# A nanobody against a bacterial glutaredoxin domain-containing protein

The site on this glutaredoxin domain-containing protein, from an unclassified bacterium, mixes hydrophobic helix surfaces with acidic and basic side chains and an exposed loop. A binder has to cover the greasy parts while offering partners to the polar groups it takes out of water. Here the binder is a 117-residue nanobody (VHH). All structures and binding outcomes below come from computation, not measurement.

Target sequence: MKKIIIYSASWCPWCRKMKEFLNKLNLEYEERDVDQNLEWRNELFQKTGQMGIPVTIVIDNNDKEHLIIGYDPASLMEIISQEKNG

Starting nanobody: DVQLVESGGGVVQPGGSLRLSCVASGYSDSIDFNGWYRQAPGKEREKVAHINISGKPTYADSAKGRFTISRDESKNTVYLQMNSLRPEDTAAYYCRAFDVELVTFYWGQGTLVTVSS

Residues are numbered sequentially along each chain, not by an antibody scheme. At the start, the nanobody's CDR3 lies over target F21, L25, P73, A74 and M77, CDR2 meets target W14, Y71 and D72, and framework residues Y37 and K47 join R96 of CDR3 around target E78. Every edit is on the nanobody, and each design is compared with the working design, the best one up to that point.

## CDR3 and the hydrophobic patch

Design 1 makes the edit V100->E, at a CDR3 valine that rests on target F21. Per the model, this probably leaves recognition of the target intact, and the valine stays. The glutamate forms a salt bridge with target K17, hydrogen bonds to and lies against Y71, and reaches K24 through its own backbone. These polar gains may only repay the lost hydrophobic contact and the cost of desolvating a charge.

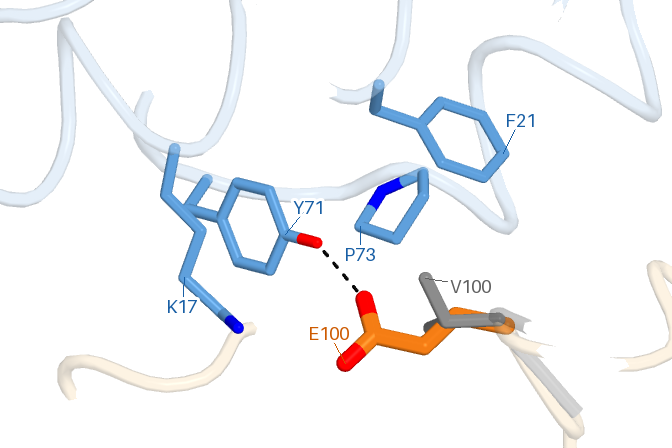
V100->E near target K17, F21, Y71 and P73, with the old side chain gray, the new one orange and target residues blue. Throughout, dashed lines are the polar contacts of just the one model drawn; the text goes by what most predictions agree on, which may be fewer bonds.

Design 2 is F98->W/V100->F. F98 sits against target F21, P73, A74 and M77, with V100 beside it on F21. This binder is predicted to underperform the working design by a wide margin and is dropped. The model cannot place it reliably, so there are no new contacts to read. Two enlarged side chains may overcrowd the patch, though neither is tested alone.

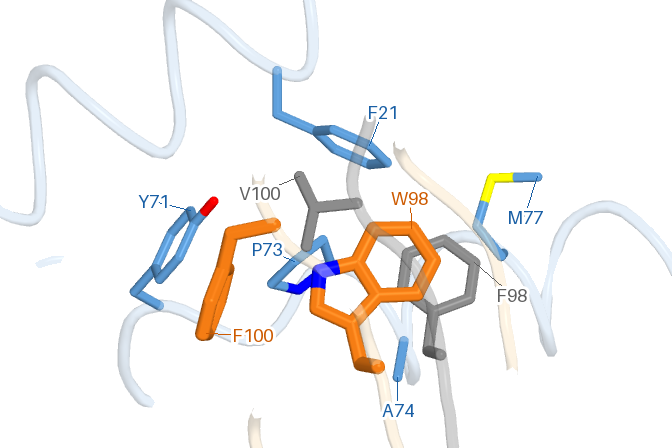
F98->W/V100->F with target F21, Y71, P73, A74 and M77.

## CDR2 and the target loop

Design 3 is I53->G, which removes a CDR2 side chain that touches target W14 and Y71. Once it is introduced, the nanobody becomes a tighter binder in the prediction, and this is the new working design. G53 makes a backbone-to-backbone hydrogen bond with target Y71. The small, flexible glycine probably lets the two main chains approach, which seems to be worth more than the isoleucine's hydrophobic contact.

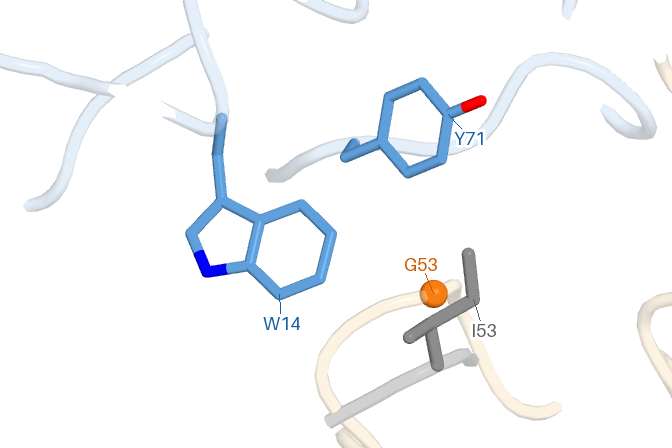
I53->G beside target W14 and Y71.

Design 4 edits the next residue, S54->E, where the serine touches only target W14. Per the model, this probably enhances recognition, and the edit is carried forward. E54 lies along target W14, G70 and Y71 and hydrogen bonds to the Y71 backbone. Its length likely matters as much as its polarity: the methylenes provide packing surface while the carboxylate reaches the main chain.

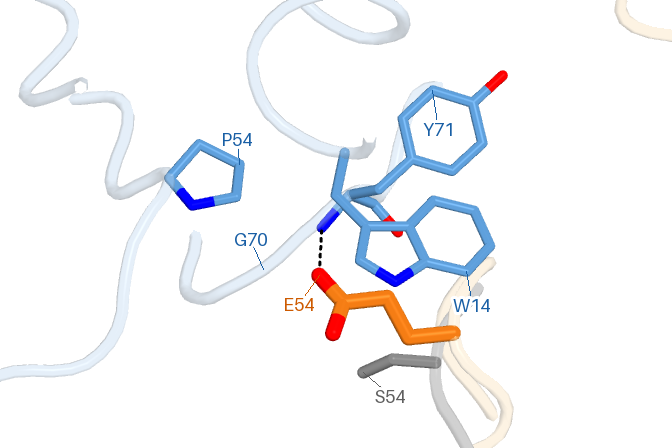
S54->E with target W14, P54, G70 and Y71.

Design 5 is E54->K/V103->P. It replaces that glutamate along with a CDR3 valine that contacts target F21, L25 and M77. The binder is predicted to fall far short of the working design and is not kept. K54 retains only the W14 contact, while P103 touches the same residues as the valine. Lysine cannot accept a hydrogen bond as glutamate does, and proline may strain CDR3, so either edit could contribute.

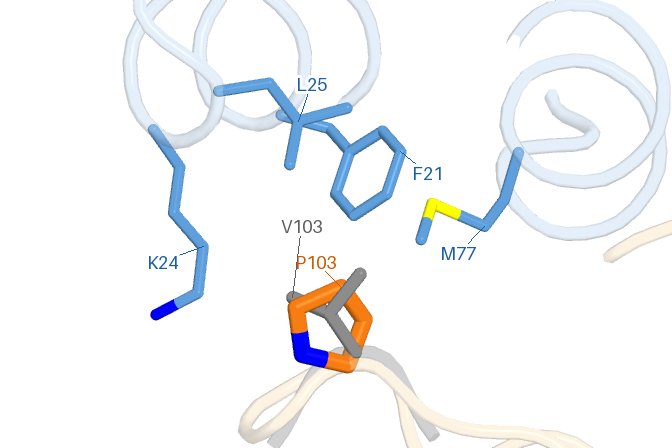
V103->P among target F21, K24, L25 and M77.

## The base of CDR3 and target E78

Design 6 is R96->E/F98->R. R96 forms a salt bridge with target E78, and F98 covers the hydrophobic patch. With these edits, the nanobody becomes a much weaker binder in the model, and both are discarded. No dependable pose emerges. Plausibly the glutamate repels E78 and the arginine brings a charge onto nonpolar surface, but the two effects cannot be separated.

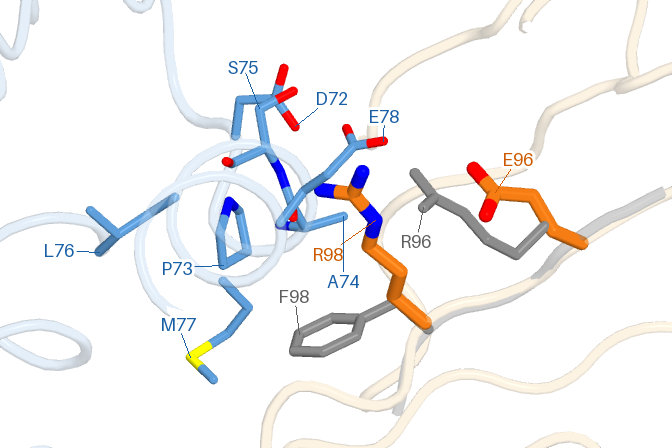
R96->E/F98->R, laid onto the earlier design's pose, with target residues D72 through E78.

Design 7 changes the same salt-bridging arginine on its own, R96->K. Per the model, recognition is probably preserved, and the working design keeps its arginine. K96 also pairs with target E78, which suggests that a positive charge on a long side chain is enough here.

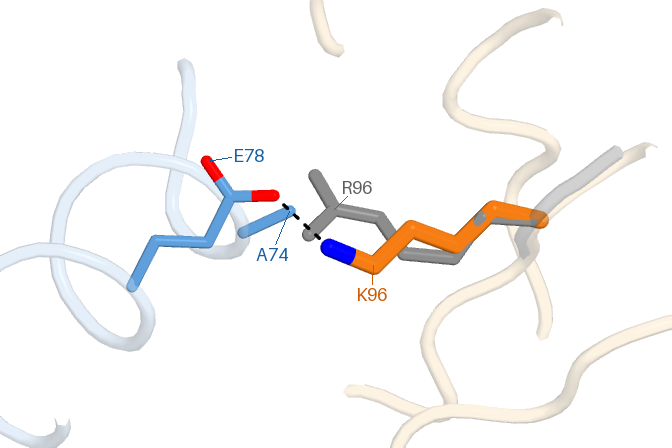
R96->K with target A74 and E78.

## CDR2 and its neighbours

Design 8 is K56->R, at a CDR2 lysine with no steady contact to the target. The binder is expected to match the working design, so K56 remains. The arginine only grazes target I69. A swap that conserves charge at the rim of the interface apparently changes little.

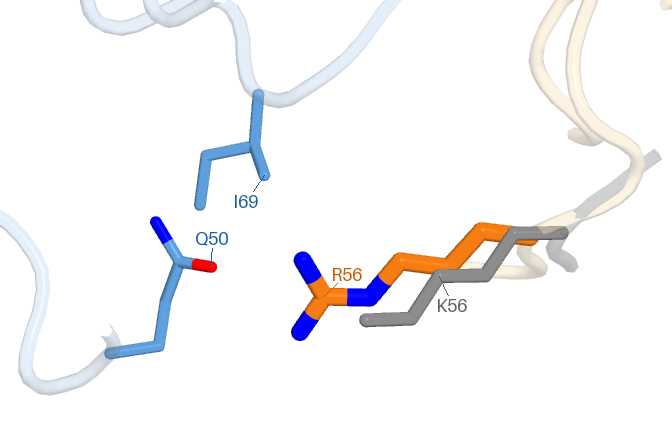
K56->R near target Q50 and I69.

Design 9 is E54->S/V100->L. E54 holds target W14, G70 and Y71, and V100 now touches both F21 and P73. Once the pair is introduced, predicted binding weakens, and the design is set aside. L100 keeps the valine's contacts, but S54 touches only W14, and the nanobody's N52 loses its hydrogen bond to the target I69 backbone. The serine is the likelier cause, since it undoes the edit that helped in design 4.

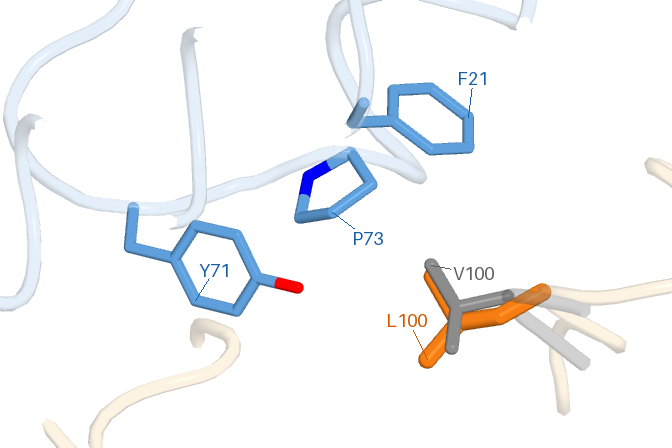
V100->L with target F21, Y71 and P73.

Design 10 is N34->M/N52->V. N34 in CDR1 touches target A74, while N52 in CDR2 bonds to the I69 backbone and rests against D72. Per the model, the pair probably impairs recognition, and it is not adopted. M34 finds no steady contact, although the nanobody's F33 now meets A74. V52 stays against D72 but has no polar group for I69. The nanobody also loses the H50 bond to target S75, the G53 bond to Y71 and the E54 contact with W14, so one or both edits seem to unsettle CDR2 as a whole.

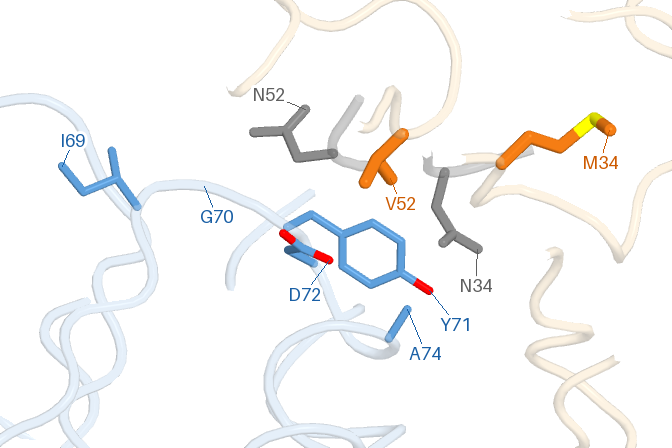
N34->M/N52->V with target I69, G70, Y71, D72 and A74.

Design 11 is G53->I, returning the starting residue to the position whose backbone bonds to target Y71. The binder is predicted to underperform the working design severely, and glycine stays. I53 contacts target W14, Y71 and P73, but the backbone bond disappears. E54 comes away from target G70 and Y71, and N34 from A74. The side chain probably acts as a wedge, denying its neighbours their contacts too.

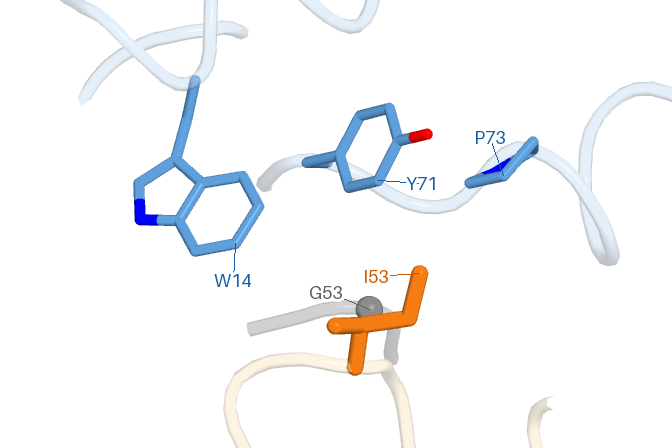
G53->I with target W14, Y71 and P73.

## The ring contacts at positions 98 and 50

Design 12 is F98->I, replacing the ring that spans target F21, P73, A74 and M77. The nanobody becomes neither a tighter nor a weaker binder in the prediction, and F98 is retained. I98 covers P73, A74 and M77 without reaching F21. The nanobody's R96 gains packing against target E78, while E101 loses its backbone bond to K24. Hydrophobic character appears to matter more here than an aromatic ring.

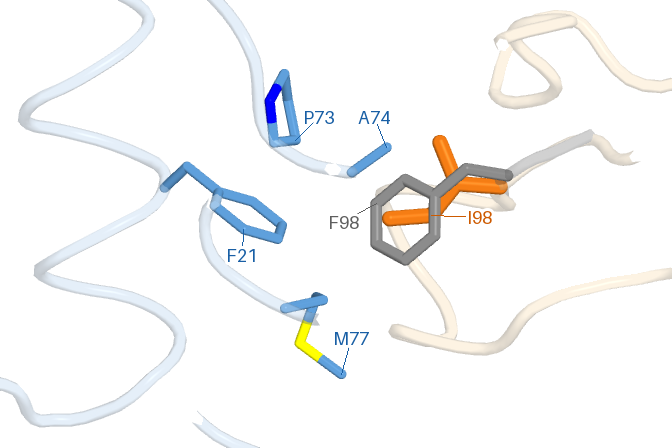
F98->I over target F21, P73, A74 and M77.

Design 13 is H50->S. This CDR2 histidine lies against target D72 and hydrogen bonds to both D72 and S75. Per the model, the edit probably harms recognition, so the histidine stays. S50 makes no lasting contact with the target. Serine can form hydrogen bonds, but it is presumably too short to reach these partners.

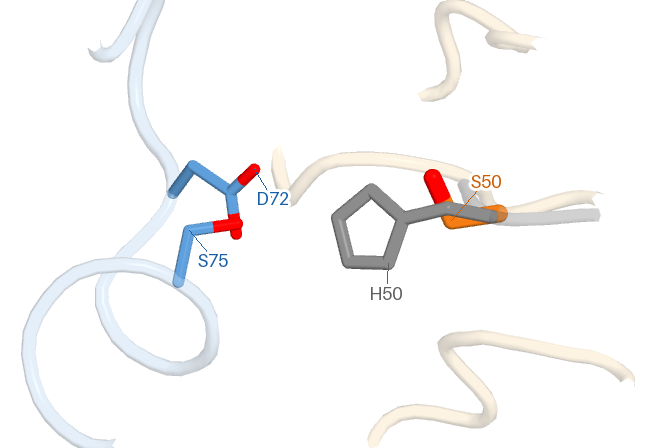
H50->S opposite target D72 and S75.

## Positions 52 and 53 in CDR2

Design 14 is G53->L, again at the glycine that pairs with the target Y71 backbone. The binder is predicted to trail the working design by a long way and is dropped. L53 touches target Y71 and P73, but the backbone bond is lost, as are the contacts of N34 with target A74 and of E54 with G70. Leucine branches farther from the backbone than isoleucine and fares similarly, which points to bulk as the problem.

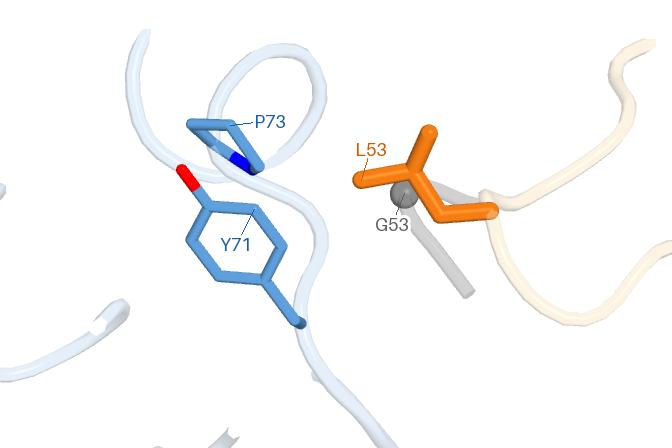
G53->L with target Y71 and P73.

Design 15 is N52->Q/G53->N, changing the residues that bond to the backbones of target I69 and Y71, respectively. Once both are introduced, the modelled binding is much weaker, and neither is kept. Q52 preserves the I69 bond and the D72 contact, whereas N53 touches only W14. E54 leaves target Y71 and hydrogen bonds to W14 instead. The contacts suggest that even a modest polar side chain at 53 displaces the loop, though the edit is not isolated.

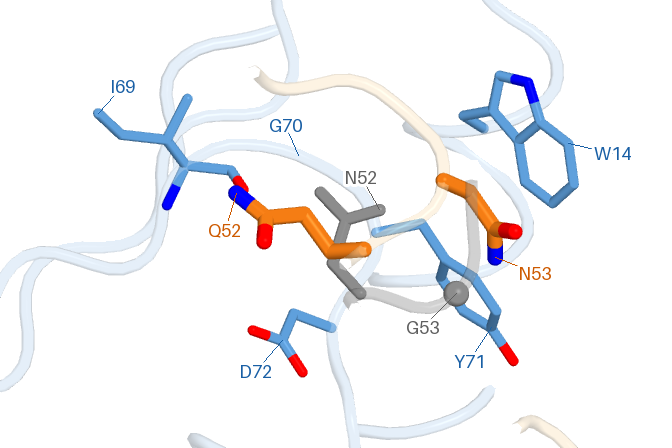
N52->Q/G53->N with target W14, I69, G70, Y71 and D72.

Design 16 is N52->W/R96->M. N52 engages target I69 and D72, and R96 pairs with E78. Per the model, this probably impairs recognition greatly, and the working design is unchanged. The nanobody takes a different pose, with W52 on target F21, P73 and A74 and M96 making no steady contact. Removing polar anchors on both sides may let the tryptophan drift to the hydrophobic patch.

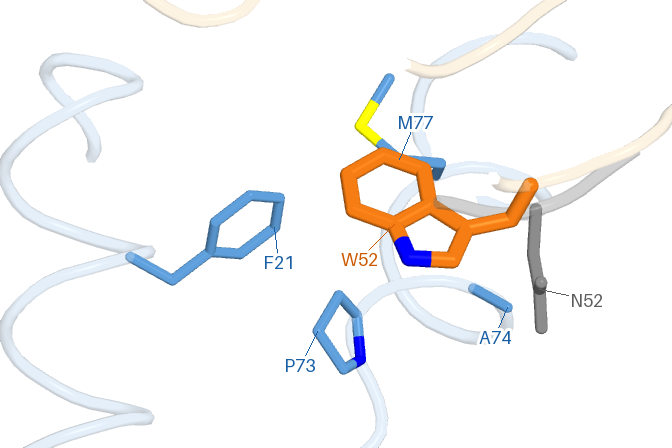
N52->W with target F21, P73, A74 and M77, the old binder laid onto the new pose.

## Around target A74 and Y71

Design 17 is I31->V/N34->T, both in CDR1. I31 has no steady target contact, and N34 touches target A74. The binder is predicted to outbind the working design and takes its place. V31 remains off the target and T34 still meets A74, so the contacts do not explain the gain. Threonine's methyl group may suit the alanine, or CDR1 may sit better, but neither edit can be credited alone.

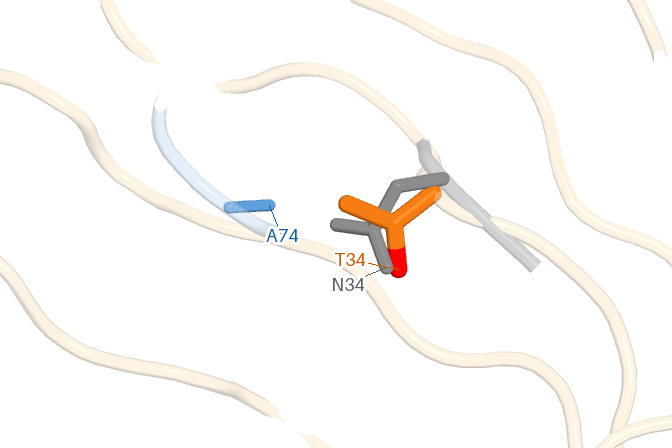
N34->T beside target A74.

Design 18 is E54->P/F105->Y. E54 lies along target W14, G70 and Y71, and F105 in CDR3 contacts A74, M77 and E78. With this pair, the nanobody becomes a weaker binder in the prediction, and both edits are left behind. Y105 still touches A74 and M77 and adds hydrogen bonds to the A74 backbone and E78. The new proline touches W14 and Y71 but loses G70 and the bond to the Y71 backbone. That loss may outweigh anything the hydroxyl adds, although the tyrosine's own effect is unknown.

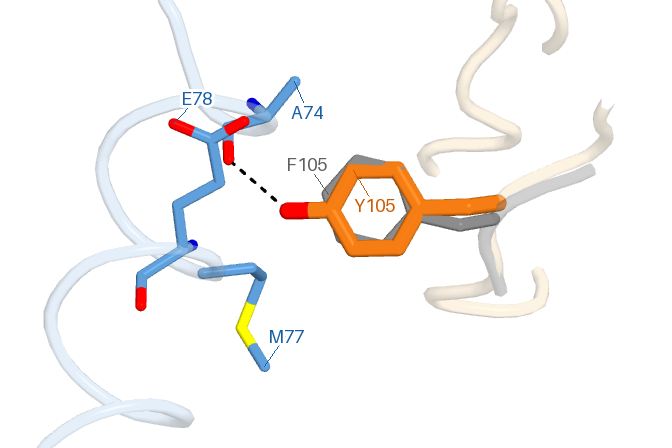
F105->Y with target A74, M77 and E78.

Design 19 is G53->Y/E54->R, replacing both residues that hydrogen bond to the target Y71 backbone. Per the model, recognition probably suffers heavily, and the design is not kept. Y53 lies against target W14 and Y71, while R54 has no stable contact. H50 and N52 of the nanobody lose their packing against target D72, and N52 loses its bond to I69. The bulky ring and the reversed charge together probably lift CDR2 off the target loop.

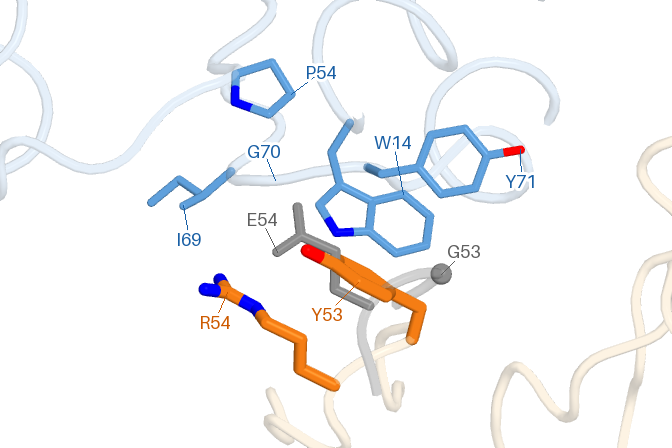
G53->Y/E54->R with target W14, P54, I69, G70 and Y71.

## What the target asks of a binder

The best design overall is design 17, which carries I31->V/N34->T/I53->G/S54->E. It is predicted to bind far better than the starting nanobody, and its interface is modelled with confidence.

Final nanobody: DVQLVESGGGVVQPGGSLRLSCVASGYSDSVDFTGWYRQAPGKEREKVAHINGEGKPTYADSAKGRFTISRDESKNTVYLQMNSLRPEDTAAYYCRAFDVELVTFYWGQGTLVTVSS

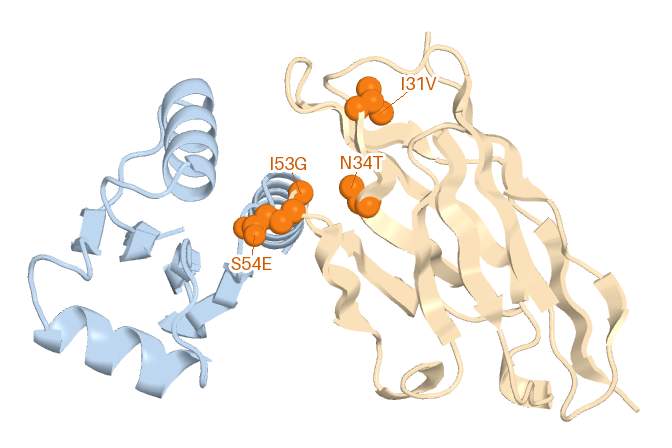
The final complex, with the target pale blue, the binder pale orange and the side chains that differ from the start as orange spheres.

Along the target loop from I69 to D72, the predictions favor a close fit with hydrogen bonds to the main chain. That means glycine at nanobody position 53 and glutamate at 54, with N52 bonding to target I69 and H50 reaching D72 and S75. Every design that replaces G53 is predicted to be much weaker. Those that replace E54 also lose ground, though always alongside a second edit.

Over target F21, L25, P73, A74 and M77, the predictions favor moderately sized hydrophobic residues, supplied by the nanobody's F98, V100, V103 and F105. Isoleucine serves about as well at 98, and position 100 tolerates glutamate. T34, paired with V31, is the preferred CDR1 contact for target A74. At the edges, arginine or lysine at 96 pairs with target E78, supported by the nanobody's Y37 and K47, while its E101 pairs with target K24. Those last three positions are never edited, so their value is untested.

The predictions argue against a side chain at 53, shortening H50, and enlarging 98 and 100 together. They also disfavor the combinations that remove the positive charge at 96 or put hydrophobic residues at 52. Added contact at one position is of little use on this target if it costs the hydrogen bonds around it.